Editing a minibinder against Oligella single-stranded DNA-binding protein

The target was single-stranded DNA-binding protein from Oligella.

Target sequence: MANLNKILIIGRLGADPEERTTQSGMSVSNFSVATTYKSKQGKETEWFKVTFFDRLAEVCNQYLAKGSLVYIEGRIKTEKYTDRDGIDRYVTKVIGEKLQMLGGRDDNQQSNNWGSQTKGETATNSYAQA

Starting binder sequence: SIFLRSLIELAREAERDGNFGELANLLYHMEYYAENGEPPDLSPEENIEIARVGARRARRRFRRLLRRLRRQ

A model of the two together, with the target as the first chain:
């Protein structure tokens, strides 16, 4: 029988992808994508939690960063978990099936790619480990 | 279509922000989608190359495209 679960998103990453590996060693990429919808009432922003697996995850982890513009096809999956207070929670995510990069900044060499982006983070890491 | 309208809006933002590599990619996707009804299947390397090659002329091509759409 015909079933359809498909979502199409064009938007920008809110932060760099979070790289993960499953127990079987499969690559995973997790990130959020913002979309903006213009209506008579103004602009509305919707956030989507996106997960890619395998080779597409590797592409995401290697090529995407905060602010990257992407086209994504995927399917919706709602996952249940129980929080620390014993309350059942539901998170809806997009399981990515297709990715197309739409970004193309040509000045990436001159941006803040010199490690200054991590000054505070690096100090925090050192402190937290001590 | 809704997709083309979304791409046009993003292209206007890219033009305004001076992001001409992104604009070049958006133009490529708009043209491909209009002709084929689906997004292209580009590798990351192809996407980067389209942006680099097209950035210089992207603003002119976008403005020309907008004029054609409004007049037709």
């Amino acid at each position: 029988m015909a079933n359809l679960n498909k979502i199409l998103i064009i938007g920008r990453l809110g932060a760099d992808p979070e790289e993960r590996t499953t127990q079987s060693g499969m690559s995973v990429s997790n990130f959020s994508v913002a979309t903006t919808y213009k209506s008579k009432q103004g602009k509305e922003t919707e956030w989507f939690k996106v997960t890619f697996f395998d080779r597409l995850a590797e592409v995401c982890n290697q090529y995407l960063a905060k602010g990257s513009l992407v086209y994504i096809e995927g399917r919706i999956k709602t996952e249940k978990y129980t929080d620390r207070d014993g309350i059942d929670r539901y998170v809806t995510k997009v399981i990515g099936e297709k990715l197309q990069m739409l970004g193309g900044r040509d000045d990436n060499q001159q941006s803040n790619n010199w490690g200054s982006q991590t000054k505070g983070e690096t100090a925090t890491n050192s402190y937290a480990q001590a | 279509s809704i997709f083309l309208r979304s791409l046009i809006e993003l292209a206007r933002e890219a033009e305004r922000d001076g992001n001409f590599g992104e604009l070049a990619n958006l133009l490529y996707h708009m043209e491909y989608y209009a002709e084929n009804g689906e997004p292209p299947d580009l590798s990351p390397e192809e996407n980067i190359e389209i942006a680099r090659v097209g950035a210089r002329r992207a603003r002119r091509r976008f403005r020309r495209l907008l004029r054609r759409l409004r007049r037709q």

All structures and outcomes described here were computed rather than measured.

1. The first step made S6T+G21R+M30A. Binder Gly21, on helix 2, only grazed target Gly104, while Ser6 and Met30 had no lasting contact. Once these edits were introduced, the design became a tighter predicted binder and the running best. The pose shifted, with Arg21 lying against target Gly104 and Thr6 brushing target Ile10. The longer reach of arginine may have helped, but no edit was tested alone.

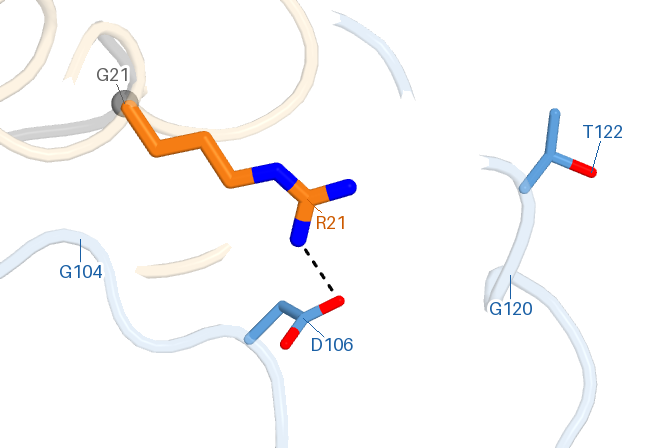
G21R near target Gly104 and Asp106, with the old binder overlaid on the new pose, the old residue gray, the new one orange and the target's residues blue. These views use one predicted model apiece and draw its polar contacts as dashes; the text goes by what most predictions agree on, which may be fewer bonds.

2. In D41Q+R52N, binder loop residue Asp41 had lightly touched target Lys98 and Gln100, and Arg52 had no stable partner. Introduced into the running best, the pair produced a loss in predicted binding and was dropped. Gln41 kept the same faint contacts and Asn52 made none. Removing a negative charge near target Lys98 may have mattered, though the contacts showed no cause.

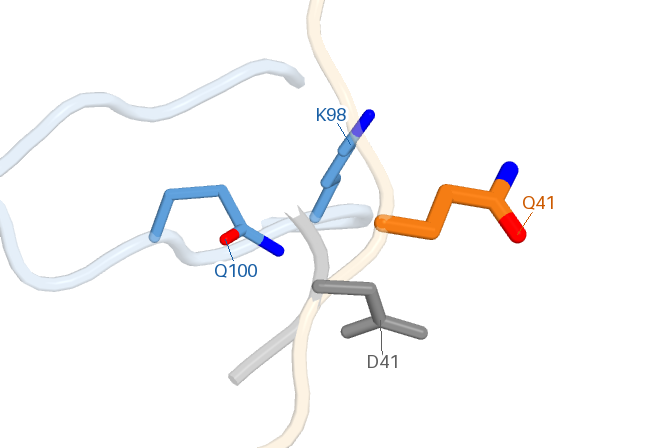
D41Q beside target Lys98 and Gln100.

3. L26A+A51F changed binder Leu26, which rested against target Leu69 and Leu102, and binder Ala51, which skimmed target Gly104. Set against the running best, this variant was predicted to underperform it by far and was discarded. No reliable bound pose emerged. Shortening the leucine probably emptied a hydrophobic contact, and phenylalanine may also have crowded a space that suited alanine.

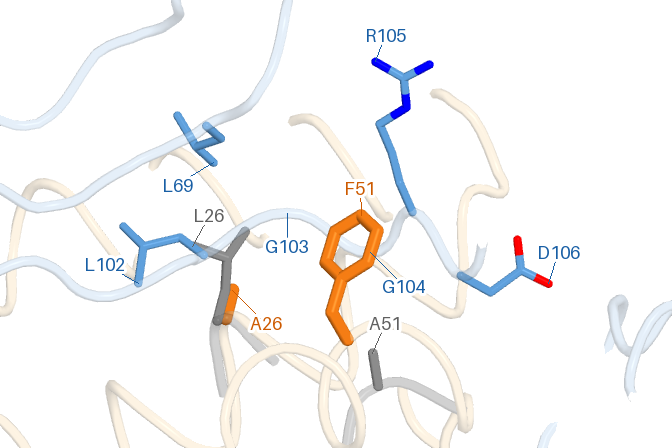
L26A+A51F overlaid on the earlier pose, near target Leu69, Leu102 and Gly104.

4. R57A trimmed a binder arginine on helix 3 that had no consistent contact with the target. If this edit went ahead, the predictions indicated, the running best would be roughly matched, so it was not kept. Ala57 made no contact either, suggesting that this side chain contributed little to the interface.

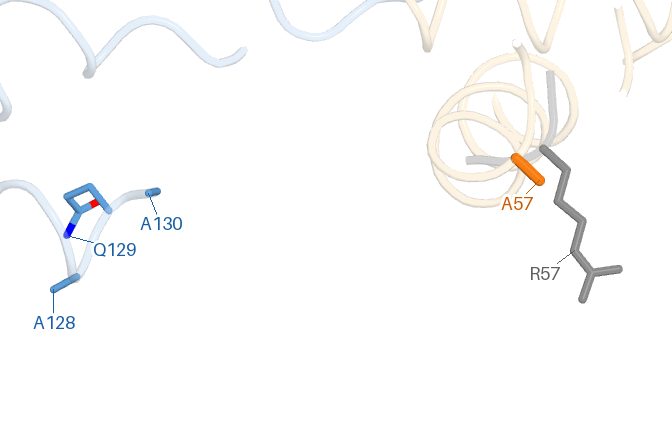
R57A with target Ala128, Gln129 and Ala130.

5. R59Q replaced binder Arg59, also on helix 3 and without a regular target partner. Once the edit was made, the modelled interaction stayed much as in the running best, which was retained. Gln59 likewise engaged nothing, so the charge here appeared dispensable.

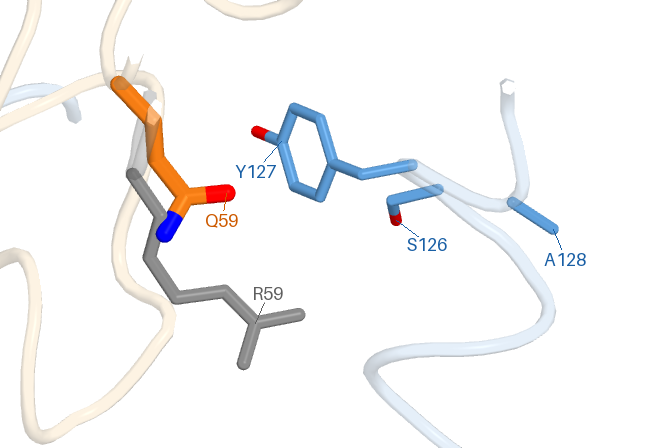
R59Q with target Ser126, Tyr127 and Ala128.

6. P44R+R59K revisited that position and changed binder Pro44, which nestled against target Val59, Tyr63 and Met101 from helix 3. This variant's computed binding was far weaker than that of the running best, and it was rejected. It could not be placed on the target with confidence. Since position 59 had tolerated glutamine, the likelier cause was exchanging a compact proline for a long, charged side chain at a hydrophobic patch.

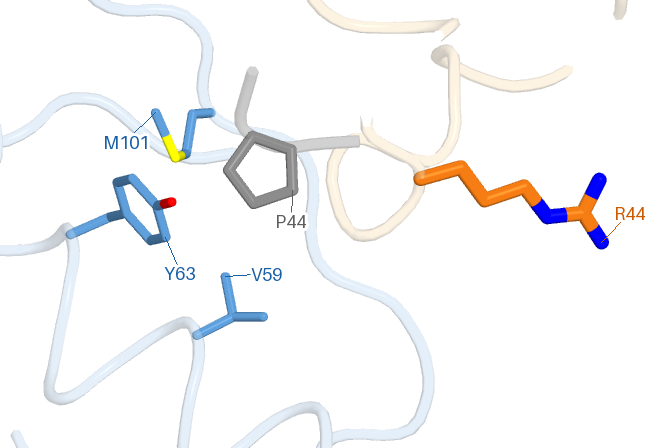
P44R overlaid on the earlier pose, beside target Val59, Tyr63 and Met101.

7. Before F20Y+L42F, binder Phe20 grazed target Asn125, and the backbone of binder Leu42 hydrogen-bonded to target Gln100. Once the edits were introduced, the design became a weaker predicted binder and was set aside. Phe42 kept the backbone bond, but Tyr20 had no lasting contact, and binder Asn25 lost its hydrogen bond to the backbone of target Gly103. Either larger side chain might have disturbed the fit.

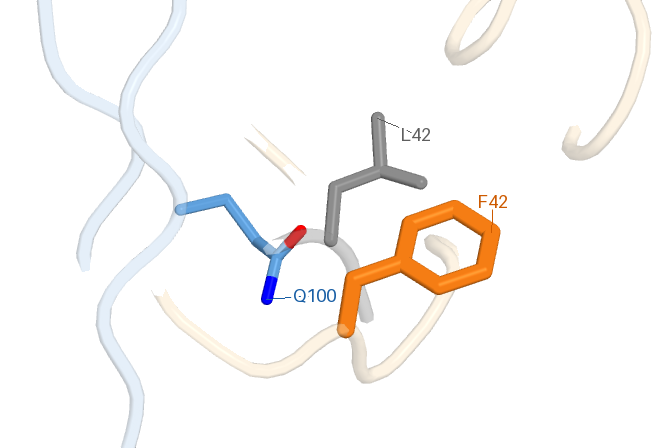
L42F beside target Gln100.

8. E45D+I48V+A58E altered the binder's helix 3, where Glu45 hydrogen-bonded to target Tyr63, Ile48 lay against target Tyr63 and Met101, and Ala58 had no partner. Introduced into the running best, the set produced a large loss in predicted binding and was dropped. Asp45 no longer held the tyrosine, and Val48 lost the methionine. The pose shifted, giving binder Pro40 a backbone bond to target Gln100 but breaking the bond from binder Asn25 to target Gly103. The two shortened side chains plausibly lacked the necessary reach.

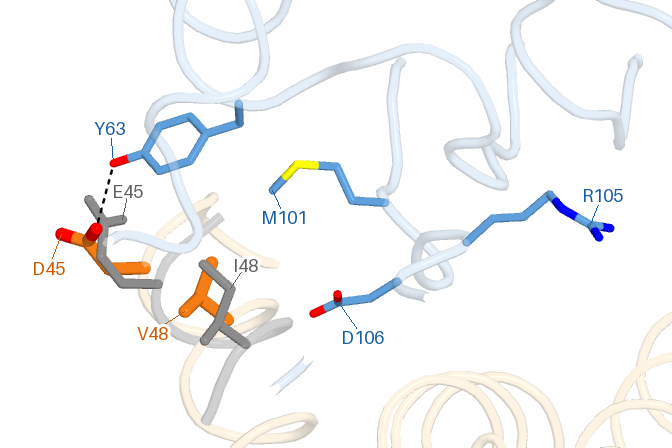
E45D+I48V near target Tyr63 and Met101.

9. R21N+L26V+R56F replaced binder Arg21, which lay on target Gly104, binder Leu26, which pressed on target Leu69 and Leu102, and binder Arg56, which skimmed target Tyr127 and Ala128. In the predictions this set underperformed the running best, so it went no further. In a shifted pose, Val26 scarcely reached the leucines, Asn21 brushed target Ser111 and Trp114, and Phe56 had no partner. Binder Asn25 again lost its bond to target Gly103. As in step 3, a smaller residue at position 26 was a plausible but unisolated cause.

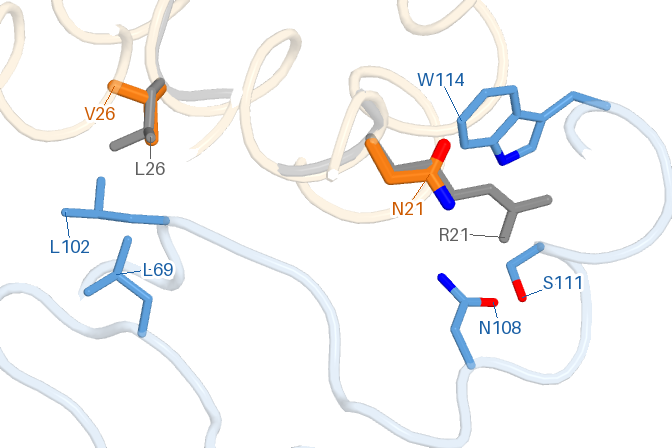
R21N+L26V near target Leu69, Leu102, Ser111 and Trp114, with the old binder overlaid on the new pose.

10. F20M+N25L changed binder Phe20, in slight contact with target Asn125, and binder Asn25, which leaned on target Leu102 and hydrogen-bonded to the target backbone from Met101 to Gly103. If the pair went ahead, the running best was expected to remain the better binder, so it stayed. The pose moved: Leu25 kept the packing without the hydrogen bonds, and Met20 grazed target Asp107. Binder Asn19 gained a bond to the backbone of target Gly104, and binder His29 met target Gln100. These contacts did not reveal which edit carried the cost.

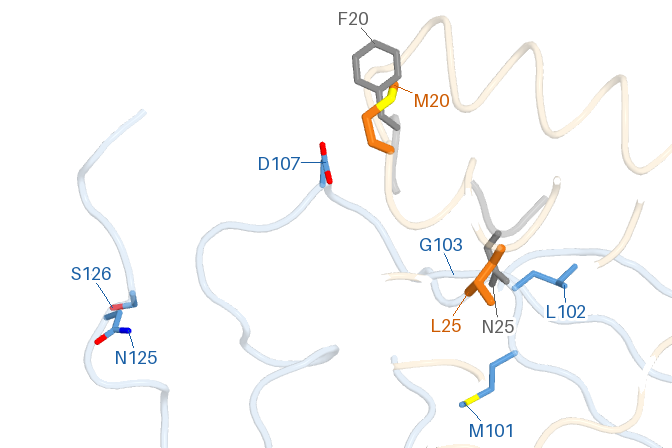
F20M+N25L with target Met101, Leu102, Gly103, Asp107 and Asn125.

11. In T6F+F20Q+L42Y, binder Thr6 and Phe20 had lightly touched target Ile10 and Asn125, respectively, while the backbone of binder Leu42 bonded to target Gln100. Once the edits were made, the modelled interaction was severely undermined, and they were discarded. No dependable pose was found. Bulky rings at positions 6 or 42 may have obstructed the fit, though losing Phe20 could also have contributed.

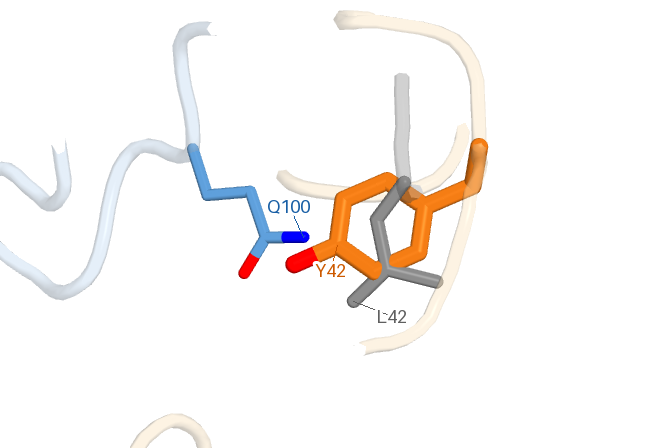
L42Y beside target Gln100.

12. L10Y changed binder Leu10, on helix 1, which rested against target Leu69. This variant's predicted binding was stronger than that of the running best, which it replaced. Tyr10 covered both target Ile10 and Leu69, and binder Glu13 gained a salt bridge with target Arg12. The broad ring probably spanned these hydrophobic strand residues better than leucine had, and here the gain belonged to a single edit.

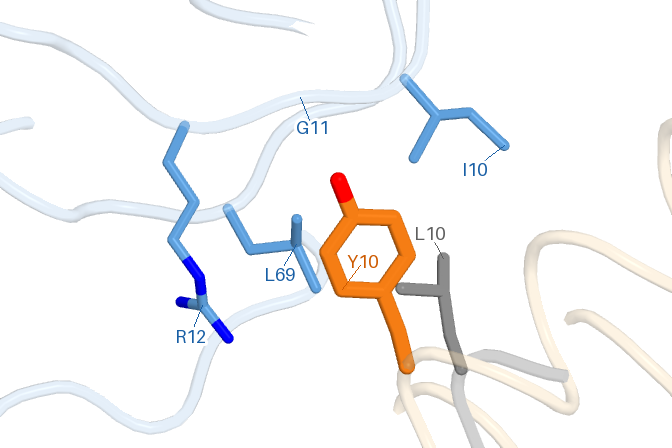
L10Y with target Ile10, Arg12 and Leu69.

13. G18K put lysine in place of a binder loop glycine that had no stable target contact. Once it was introduced, the design was predicted to be neither appreciably tighter nor weaker, and the glycine stayed. Lys18 found no partner, which likely explained the indifference.

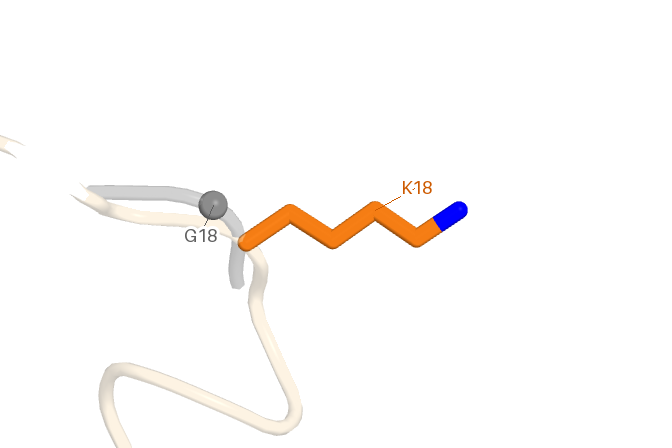
G18K, with no target residue near enough to be drawn.

14. L7V+P39A+E45L changed binder Leu7, seated against target Ile10, binder Pro39, against target Tyr71, and binder Glu45, by then only grazing target Tyr63. Introduced into the running best, the set produced a large loss in computed binding and was rejected. Val7 hardly reached the isoleucine, while Ala39 still met target Tyr71 and Leu45 brushed target Tyr63. Thinner packing and a more flexible loop were possible causes, but the modest contact changes did not fully explain the drop.

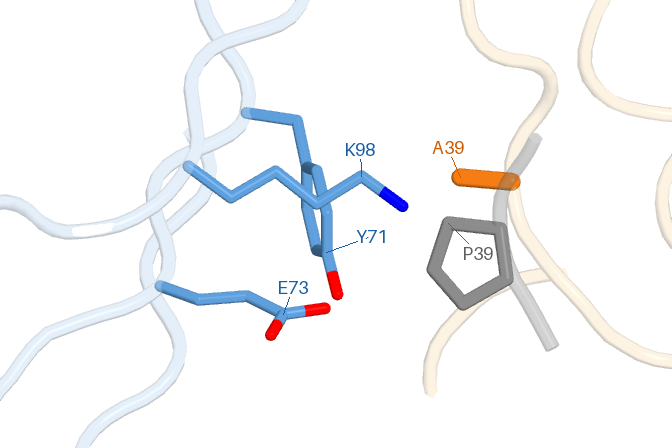
P39A near target Tyr71, Glu73 and Lys98.

15. Before N25L+N47S, binder Asn25 lay against target Leu102 and hydrogen-bonded to the backbone of target Gly103, while binder Asn47 rested on target Met101. The pair outperformed the running best in predicted binding and was carried forward. Leu25 stayed against target Leu102, Ser47 only skimmed the methionine, and binder Glu22 gained a hydrogen bond to the backbone of target Gly104. Leucine suits a hydrophobic neighbour, yet N25L had also been part of the loss in step 10. Its effect may have depended on the surrounding sequence, or the accompanying edits may have decided both results.

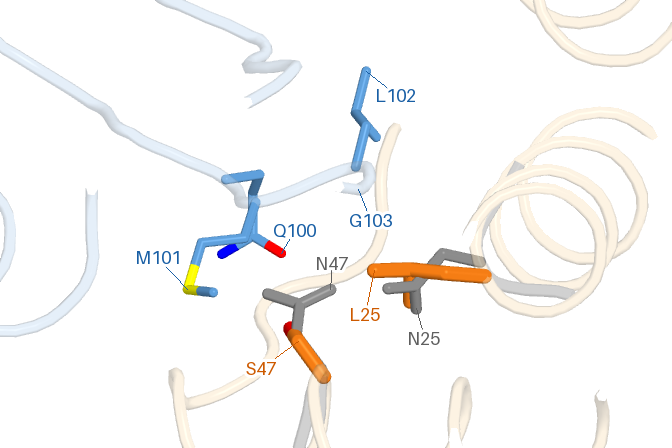
N25L+N47S with target Met101, Leu102 and Gly103.

16. R21M replaced binder Arg21, which by this point lay against target Trp114. If the edit went ahead, the running best was expected to be about equalled, so arginine was retained. Met21 rested on the same ring, suggesting that a long side chain served here with or without a charge.

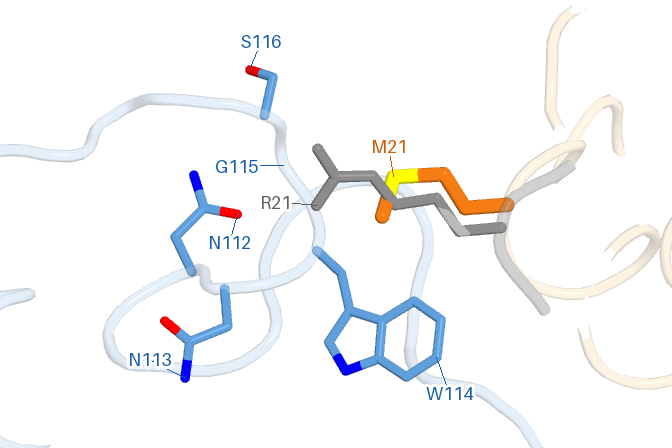
R21M beside target Trp114 and its neighbours.

17. A51P changed binder Ala51, on helix 3, which had a glancing contact with target Trp114. Once it was made, the predicted interaction was undermined, and the edit was dropped. Pro51 lost that contact, although binder Ser47 settled against target Met101. Proline lacks the backbone hydrogen needed for helical bonding and may have distorted the helix.

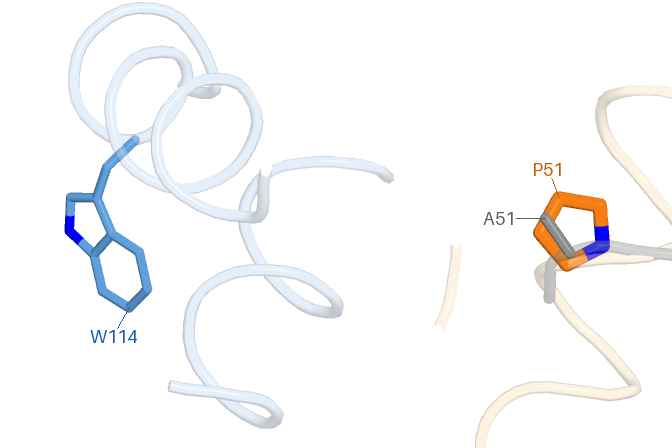
A51P near target Trp114.

18. E22A shortened binder Glu22, which formed a salt bridge with target Arg12, lay on target Gly103 and hydrogen-bonded to the backbone of target Gly104. This variant's computed binding was about on par with that of the running best, which stayed in place. Ala22 only brushed target Leu102 through Gly104, while binder Ser47 gained packing against target Met101. That gain may have compensated, or the polar contacts may have been worth little in competition with water.

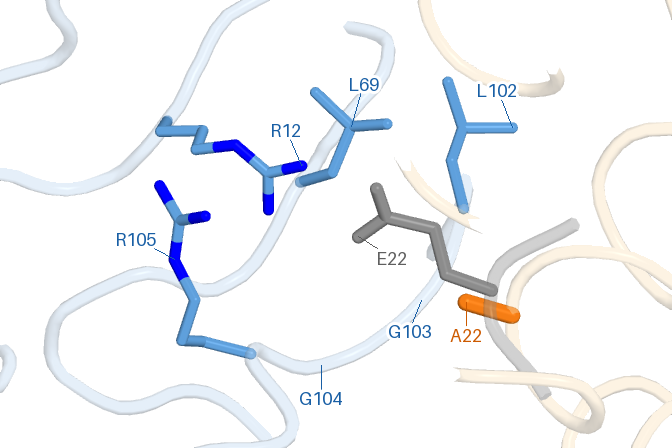
E22A with target Arg12, Leu102, Gly103 and Gly104.

The best design overall came from step 15 and carried S6T+L10Y+G21R+N25L+M30A+N47S. It was predicted to bind far better than the starting design, with a confidently modelled interface.

Final binder sequence: SIFLRTLIEYAREAERDGNFRELALLLYHAEYYAENGEPPDLSPEESIEIARVGARRARRRFRRLLRRLRRQ

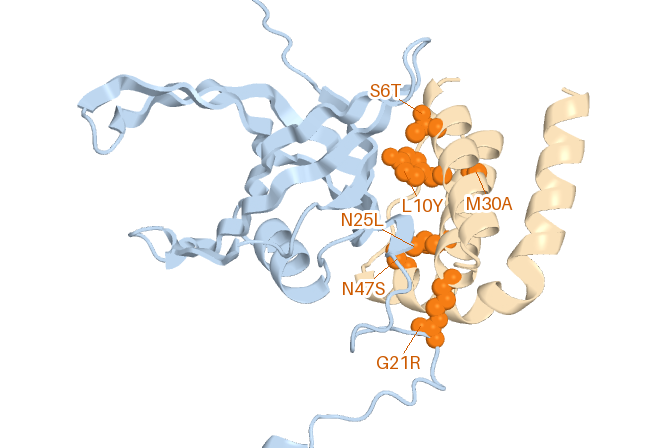
The final complex, with the target pale blue, the binder pale orange and the side chains that differ from the start as orange spheres.

The predictions favored a binder that covered the hydrophobic residues of the target's strands. On binder helix 1, Phe3, Thr6, Leu7 and Tyr10 gathered around target Ile10, and the aromatic ring at position 10, which also reached target Leu69, was the only improvement traced to a single edit. On helix 2, binder Leu25, Leu26 and His29 covered target Leu102, with Leu26 also meeting target Leu69. In the loop, binder Pro39 met target Tyr71 and the backbone of binder Leu42 bonded to target Gln100. On helix 3, the favored arrangement set the binder's compact Pro44, hydrophobic Ile48 and hydrogen-bonding Glu45 against target Tyr63.

The predictions were more permissive about charge. Binder position 21 accepted arginine or methionine against target Trp114, and although binder Glu13 and Glu22 both paired with target Arg12, Glu22 was dispensable. Single edits at the noncontacting binder positions 18, 57 and 59 changed little.

What the predictions disfavored was proline at binder position 51, along with variants that shortened Leu7, Leu26 or Ile48, replaced Pro39, Pro44 or Glu45, or put an aromatic ring at position 42. Variants altering binder Phe20 or Asp41 also fell behind. Apart from A51P, these edits all came in combinations, so each remained a suspect rather than a demonstrated cause. Overall, the predictions favored keeping the existing hydrophobic contacts filled and extending them where the target offered more surface.